# Mutations at the interface of a minibinder with a DUF4283 protein

The target is a DUF4283 domain-containing protein from Fagaceae.

Target sequence: MGCCLDEELSSPEFIIATKFLTKRVLNIDAITKTFTPLWCSKNGFKVRNLGDHKVLFVFDSKVEVDKVIQSEPWTFDKHLIMMERYDTNSSIDDLKLNRTTFWVQVHNLPVKFMNVKATEKICKVLGRVIPTGNPNDSKGGNFIRIRVSMDVTGPLCRGRLVSMEQEKQVWISFKYERLPNICY

Starting binder sequence: MNLKERFYKVLEDIAKKYPGVEIQKKAKFDEDENGKVIDKIMDVWIESLDEEIFDLLDDGIQELLAQ

Backbone model:
Amino acid sequence: MGCCLDEELSSPEFIIATKFLTKRVLNIDAITKTFTPLWCSKNGFKVRNLGDHKVLFVFDSKVEVDKVIQSEPWTFDKHLIMMERYDTNSSIDDLKLNRTTFWVQVHNLPVKFMNVKATEKICKVLGRVIPTGNPNDSKGGNFIRIRVSMDVTGPLCRGRLVSMEQEKQVWISFKYERLPNICY
Amino acid sequence: MNLKERFYKVLEDIAKKYPGVEIQKKAKFDEDENGKVIDKIMDVWIESLDEEIFDLLDDGIQELLAQ
């Protein structure tokens, strides 16, 4: 009667939930072979196929999960992999699996807005801006890089035409690093 | 043709070249009591991961603004 489900009755798992943005049937063995050398530092990961292009990757440690998430985006066979951390206290039905994270290069910034804080505000239209701990990671010469988590199941914003003082128009363009180029 | 019309023309030309690709234009502006535009931003959204379409858009708009 007084028994509750709590963390003392469970073993900790560190899980990334994914969905492959493809219409093709997934080859789990090929996926495992591809990502084992990229994602593992010690004992590998377990793979749980959920169907409908969804896969859980189970790691031994949070550090391994953090490294994979920090290195988004990921692709397999030229298709994006949407991924999120899976909270084992949540149902699988709560997974949204519609997002990934890019370094977004912001080009043609006016000099007065050539700083990280201003550029982050400009990037809020794209999705959720993820602050970096090292501001040097945002420097890219004639552009600023901002880390943005965004929905990739719909259109991507490619630019903003902005009217400035004195009737000047500026085209601010967004280039997404490691965006897959889909060819026929 | 004014700047807005020329901007829309660039987007139309891209849409003709890629007829299966959705291009969305989202304007963001306010007007004062006299109907004067206070802020004007035009965001361009493209339903495609194709980098060629991105390059074509960027080049087309930059050429427009250089005139």
């Amino acid at each position: 009667m007084g028994c509750c489900l709590d963390e003392e009755l469970s073993s900790p798992e560190f899980i990334i939930a994914t969905k492959f943005l493809t219409k093709r049937v997934l080859n789990i063995d090929a996926i495992t072979k591809t990502f084992t050398p990229l994602w593992c530092s010690k004992n590998g990961f377990k793979v749980r196929n959920l169907g409908d292009h969804k896969v859980l990757f189970v790691f031994d440690s949070k550090v391994e999960v953090d490294k994979v998430i920090q290195s988004e985006p990921w692709t397999f066979d030229k298709h994006l992999i949407m991924m999120e951390r899976y909270d084992t206290n949540s149902s699988i039905d709560d997974l949204k699996l519609n997002r990934t994270t890019f370094w977004v290069q912001v080009h043609n910034l006016p000099v007065k807005f050539m700083n990280v804080k201003a550029t982050e505000k400009i990037c809020k239209v794209l999705g959720r801006v993820i602050p970096t701990g090292n501001p040097n990671d945002s420097k890219g010469g004639n552009f600023i890089r901002i880390r943005v988590s965004m929905d990739v199941t719909g259109p991507l914003c490619r630019g903003r035409l902005v009217s400035m003082e004195q009737e000047k128009q500026v085209w601010i363009s967004f280039k997404y690093e490691r965006l897959p180029n889909i060819c026929y | 043709m004014n700047l807005k019309e020329r901007f829309y023309k660039v987007l139309e030309d891209i849409a003709k070249k890629y007829p299966g690709v959705e291009i969305q234009k989202k304007a963001k502006f306010d007007e004062d009591e006299n109907g004067k535009v206070i802020d004007k931003i035009m965001d361009v959204w493209i339903e495609s991961l194709d980098e060629e379409i991105f390059d074509l858009l960027d080049d087309g708009i930059q050429e427009l603004l250089a005139q």

All structures and effects reported here are computed predictions, not measurements.

## Contacts around target Trp171 and the Leu156–Ser163 strand

The first variant introduces I61L into the starting binder, the initial reference. Ile61 lies in the binder's second helix and rests against target Trp171. Predicted binding is reduced. The variant cannot be placed reliably on the target, but since the two residues are isomers, side-chain shape probably matters here.

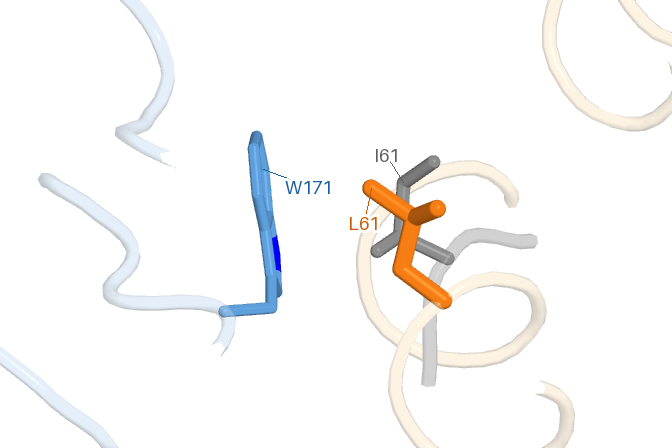
The I61L mutation beside target Trp171, with the old side chain in gray, the new one in orange and the target in blue. Each close-up shows one of several predicted models, with close polar atoms joined by dashes; the text follows the consensus of the predictions, so the two can differ.

F7Y adds a hydroxyl to Phe7, a first-helix residue that contacts target Leu161. The mutation is predicted to be highly damaging. No dependable binding mode emerges; a polar group may be hard to accommodate in this nonpolar spot.

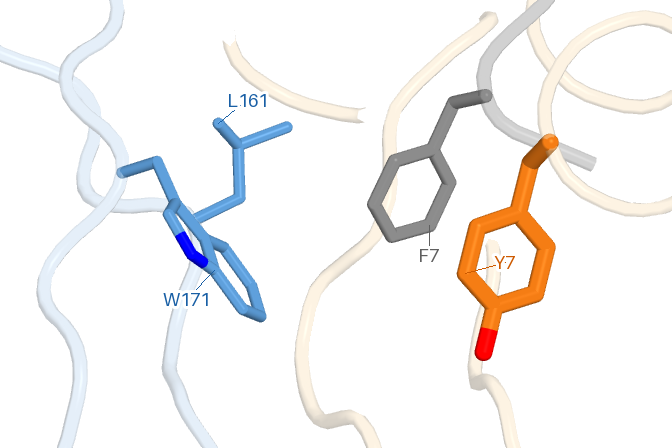
F7Y, shown with target Leu161 and Trp171.

W45I and Q62I are made together. Binder Trp45, in the second strand, covers target Val125, Pro155, Leu156 and Cys157, while Gln62, in the second helix, lies against target Trp171. The pair comes out behind in the prediction, and its placement is uncertain. Isoleucine plausibly cannot span the patch that tryptophan covers, although either mutation could be responsible.

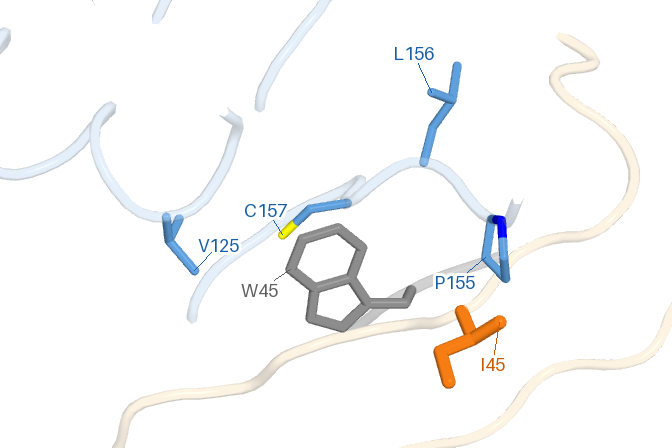
W45I overlaid on the reference pose, with target Val125, Pro155, Leu156 and Cys157.

The next variant combines M42Y with L57G. Met42 in the second strand pairs its backbone with target Leu161, and Leu57 in the second helix contacts target Arg158 and Trp171. Predicted binding is greatly reduced, with no reliable complex to inspect. Glycine removes a nonpolar side chain and tends to destabilize helices, but its effect cannot be separated from that of the bulkier tyrosine.

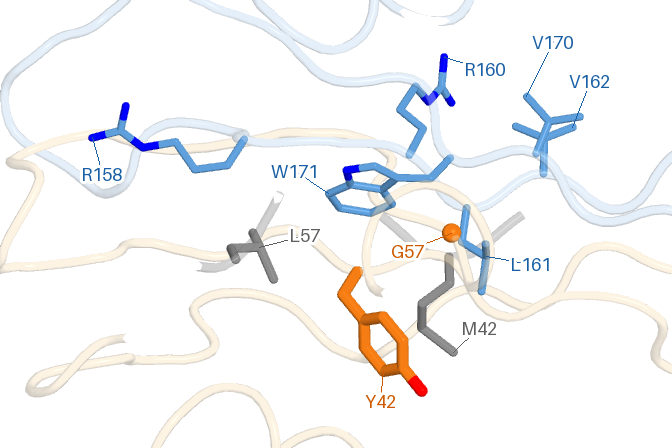
M42Y and L57G overlaid on the reference pose, near target Arg158, Leu161 and Trp171.

K40A shortens Lys40, a second-strand residue whose backbone hydrogen-bonds to that of target Ser163. Predicted binding is greatly improved, and this variant becomes the reference. Ala40 keeps the pairing and adds a further backbone hydrogen bond to Ser163. Binder Phe29 now meets target Leu161, and binder Lys36 forms a salt bridge with target Glu167, although some packing is lost elsewhere. A small side chain probably lets this end of the strand settle closer to the target.

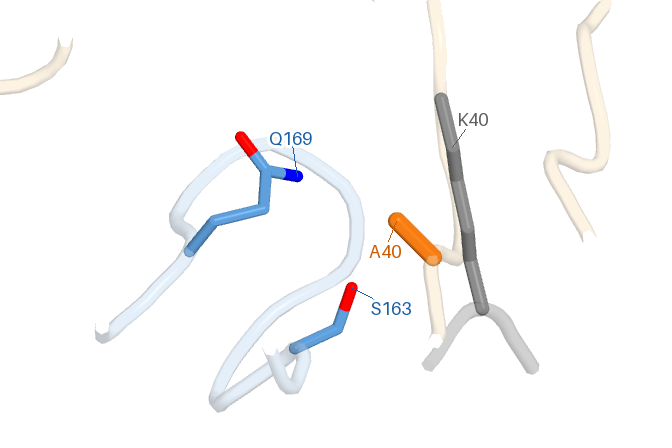
K40A, shown with target Ser163 and Gln169.

## The binder's second helix, second strand and connecting loop

I46F and L65M are tested on the K40A background. Second-strand Ile46 pairs its backbone with target Leu156 and contacts Arg158, while second-helix Leu65 sits against target Leu161, Gln169, Val170 and Trp171. The variant falls far behind in the prediction. Phe46 contacts target Leu21 and Leu156 without the backbone pairing, and Met65 retains only Leu161 and Gln169. Disturbed strand pairing and looser helix packing may both contribute.

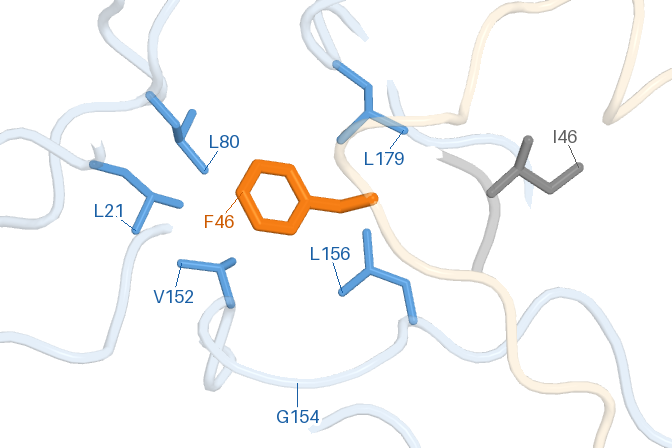
I46F with the reference binder overlaid on the new pose, near target Leu21, Leu156 and Leu179.

Another variant pairs I38T with D58Q. Second-strand Ile38 only grazes target Ser163, Gln166 and Glu167. Second-helix Asp58 hydrogen-bonds to target Trp171 and Ser173 and forms a salt bridge with Lys175. The combination is predicted to be damaging. Thr38 stays marginal, and Gln58 keeps only the bond to Trp171. Loss of the negative charge is a likely cause, though it is not tested alone here.

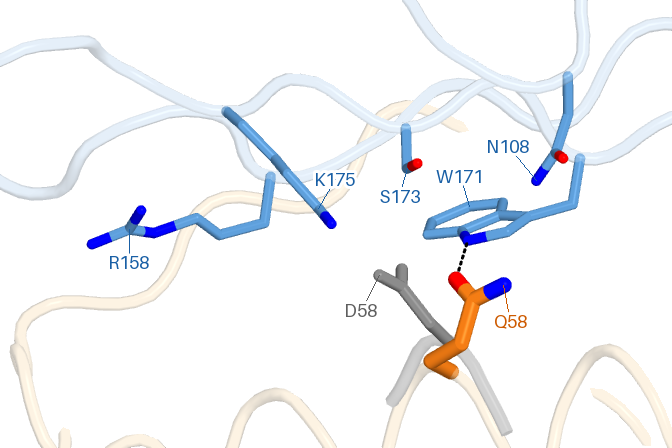
D58Q among target Asn108, Arg158, Trp171, Ser173 and Lys175.

E47Y replaces Glu47, a binder loop residue touching target Pro155. Predicted binding is reduced. Tyr47 keeps that contact and also reaches target Gly154, so the contacts do not explain the result.

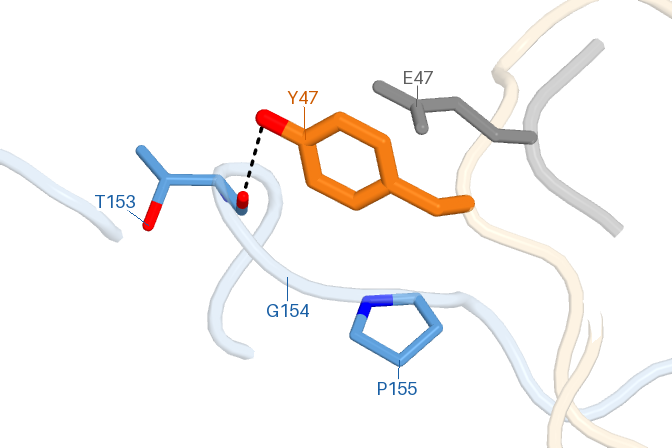
E47Y beside target Thr153, Gly154 and Pro155.

## Contacts near target Leu161, Ser163, Glu167 and Lys175

F29L alters the binder's first strand, where Phe29 leans on target Leu161. The mutation is predicted to be strongly damaging. Leu29 makes no consistent target contact, and both the Lys36 salt bridge to target Glu167 and the Ala40 backbone pairing with target Ser163 disappear. The aromatic ring may help hold the binder's strands and intervening loop in position.

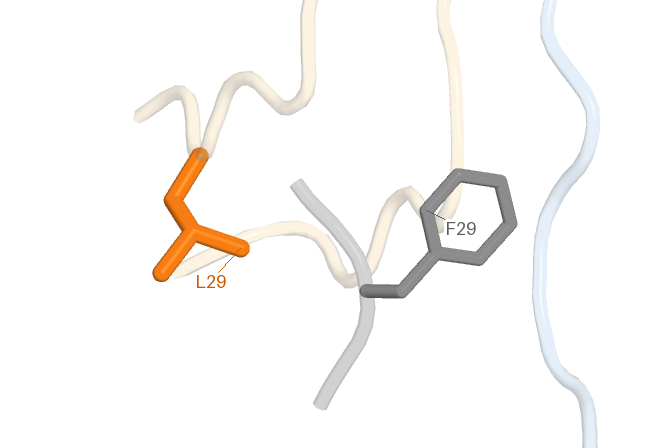
F29L with the reference binder overlaid on the new pose and no target residue near enough to draw.

A40G removes the methyl group from Ala40, which engages target Ser163 through its backbone. Predicted binding is essentially unchanged, and the reference keeps alanine. Gly40 makes the same hydrogen bonds, suggesting that small size matters more here than the methyl itself.

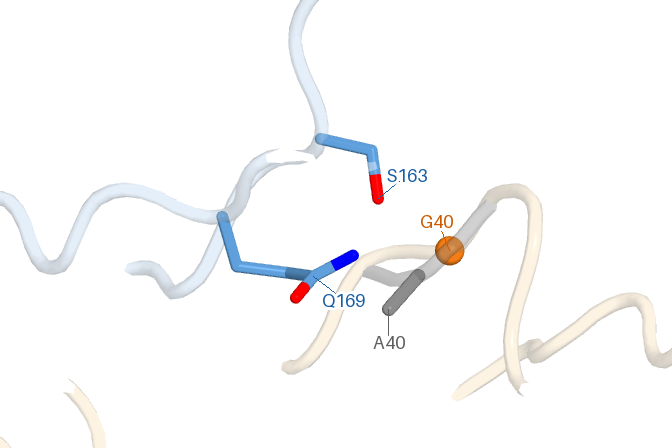
A40G, shown with target Ser163 and Gln169.

D58Y puts an aromatic ring in place of Asp58, the polar partner of target Trp171, Ser173 and Lys175. This variant comes out far behind in the prediction. Tyr58 lies against Trp171 but makes none of the former hydrogen bonds or the salt bridge. Taken with the D58Q variant, this suggests that a short, acidic side chain suits the site.

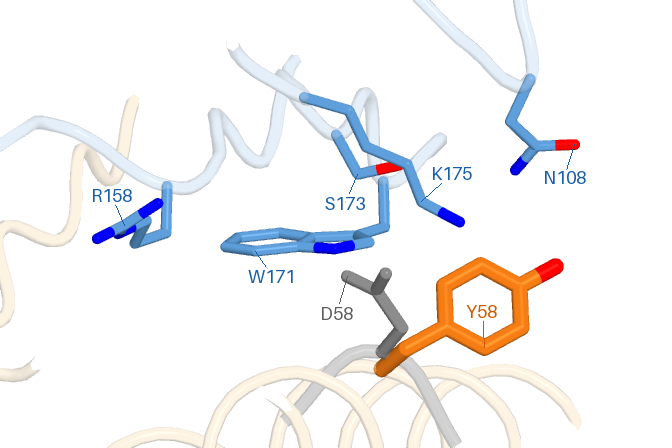
D58Y among target Asn108, Arg158, Trp171, Ser173 and Lys175.

K36E reverses the charge of Lys36, the binder loop residue salt-bridged to target Glu167. Predicted binding is sharply reduced. Glu36 has no lasting target contact, the binder shifts, and Ala40 loses its hydrogen bonds to target Ser163. Repulsion between the glutamates probably unsettles this end of the interface.

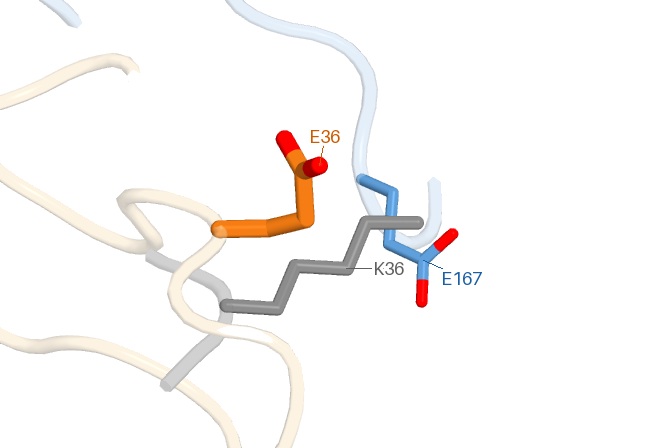
K36E near target Glu167, with the reference binder overlaid on the new pose.

A40V is combined with D55A. Ala40 bonds to target Ser163, whereas second-helix Asp55 only brushes target Lys175. The prediction rates the pair as highly damaging. The binder moves, Val40 is left with faint contacts to target Arg160 and Leu161, and Ala55 has no regular partner. The Lys36 salt bridge also breaks. Branched valine may be too bulky for close strand pairing, though removal of the Asp55 charge could contribute.

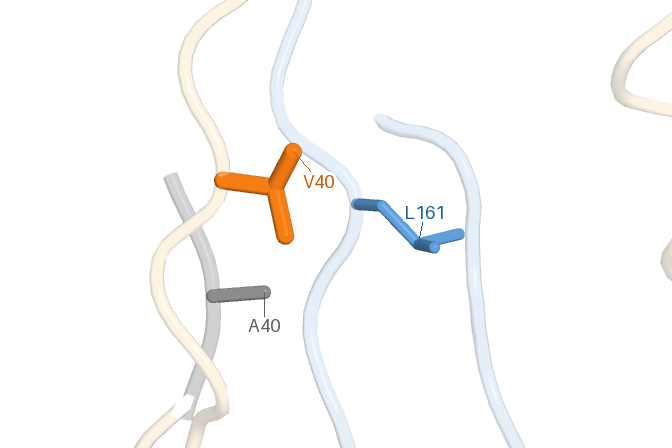
A40V near target Leu161, with the reference binder overlaid on the new pose.

## The target's Leu179 loop and Leu156–Ser163 strand

E47D and L49N both alter the loop after the binder's second strand. Glu47 touches target Pro155, and Leu49 lies along target Leu179, Pro180, Asn181 and Ile182. The variant comes out ahead in the prediction, and both mutations join K40A in the reference. Asp47 keeps the Pro155 contact. Asn49 still touches Leu179 and hydrogen-bonds to target Arg158 and the Pro180 backbone, while the backbone of binder Ser48 also bonds to Arg158. These polar links plausibly explain the gain, but neither mutation is tested separately.

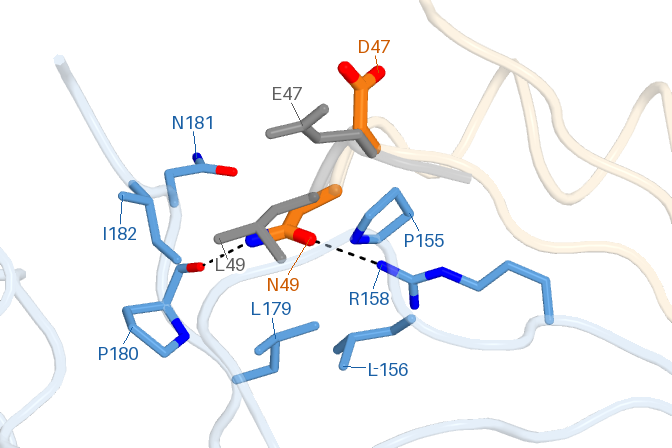
E47D and L49N, with target Pro155, Arg158, Leu179 and Pro180.

F7L places a smaller nonpolar residue in the first helix, where Phe7 contacts target Leu161. The mutation is predicted to be advantageous and enters the reference. Leu7 scarcely reaches Leu161, binder Phe29 loses its contact with that residue, and binder Leu3 gains one with target Gln169. These contacts offer no clear explanation. Given the tyrosine result in the starting binder, less bulk may help the helix fit.

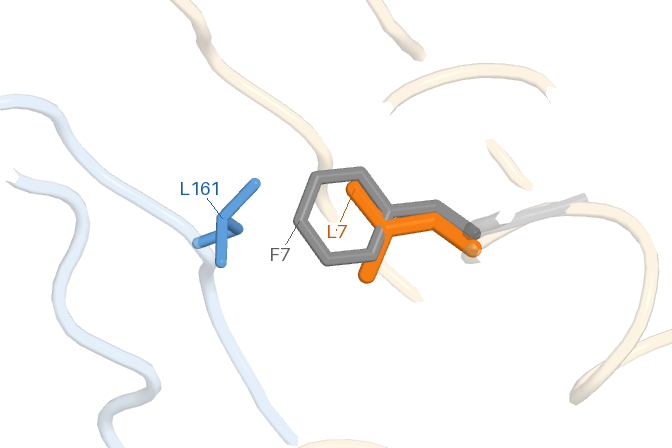
F7L beside target Leu161.

A40T and D43Q both modify the second strand, where Ala40 bonds to target Ser163 and Asp43 forms a salt bridge with target Arg160. Predicted binding is greatly reduced. Thr40 bonds to Arg160 instead, and Gln43 touches target Val125 and Arg160 without a salt bridge. The backbones of binder Asp39 and Ile41 now pair with target Ser163 and Leu161, indicating that the strand slips by one residue. Branching at position 40, the lost charge or both may be responsible.

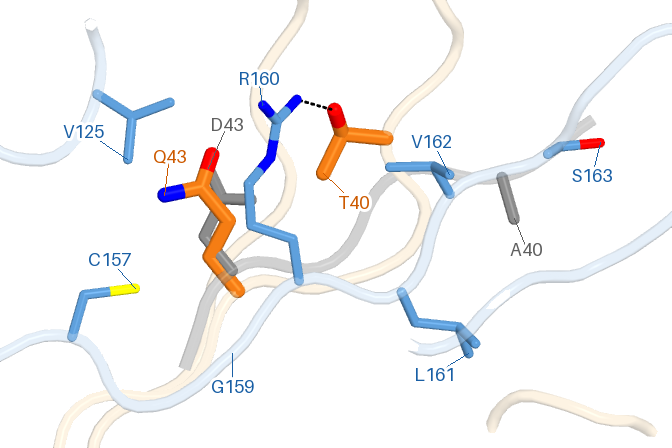
A40T and D43Q, with target Val125, Arg160, Leu161 and Ser163.

## The interface as a whole

The best design carries F7L, K40A, E47D and L49N. Its interface is modelled with confidence, and its predicted binding is greatly improved over the start.

Final binder sequence: MNLKERLYKVLEDIAKKYPGVEIQKKAKFDEDENGKVIDAIMDVWIDSNDEEIFDLLDDGIQELLAQ

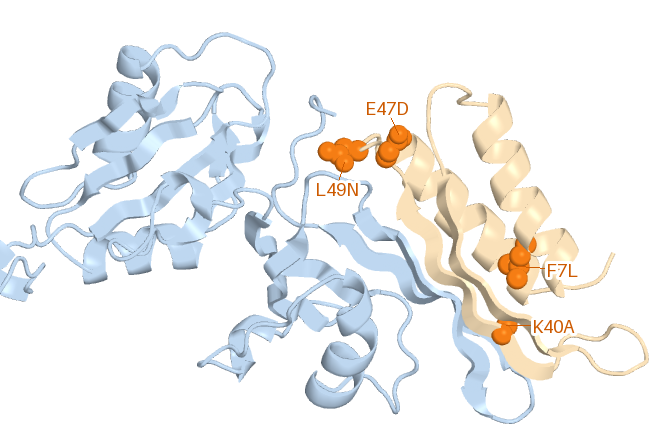
The final complex, with the target in pale blue, the binder in pale orange and side chains that differ from the start as orange spheres.

The predictions favor a binder strand that pairs with the target's Leu156–Ser163 strand through the backbones of binder positions 40, 42, 44 and 46. Position 40 does best with alanine or glycine. Around this pairing, the favored binder keeps Trp45 over target Val125 and Pro155, Ile46 against target Arg158, and Leu57, Ile61 and Leu65 around target Trp171. It also has leucine at position 7 and phenylalanine at 29, perhaps for internal support.

The favored polar residues complement the target: Lys36 faces target Glu167, Asp43 faces target Arg160, Asp58 bonds to target Trp171, and Asn49, accompanied by Asp47, bonds to target Arg158 and Pro180. The evidence for binder positions 43, 45, 46, 49, 57 and 65 comes only from paired mutations.

The predictions disfavor a long or, probably, branched side chain at binder position 40, a negative charge at 36, leucine at 29 or 61, and tyrosine at 7, 47 or 58.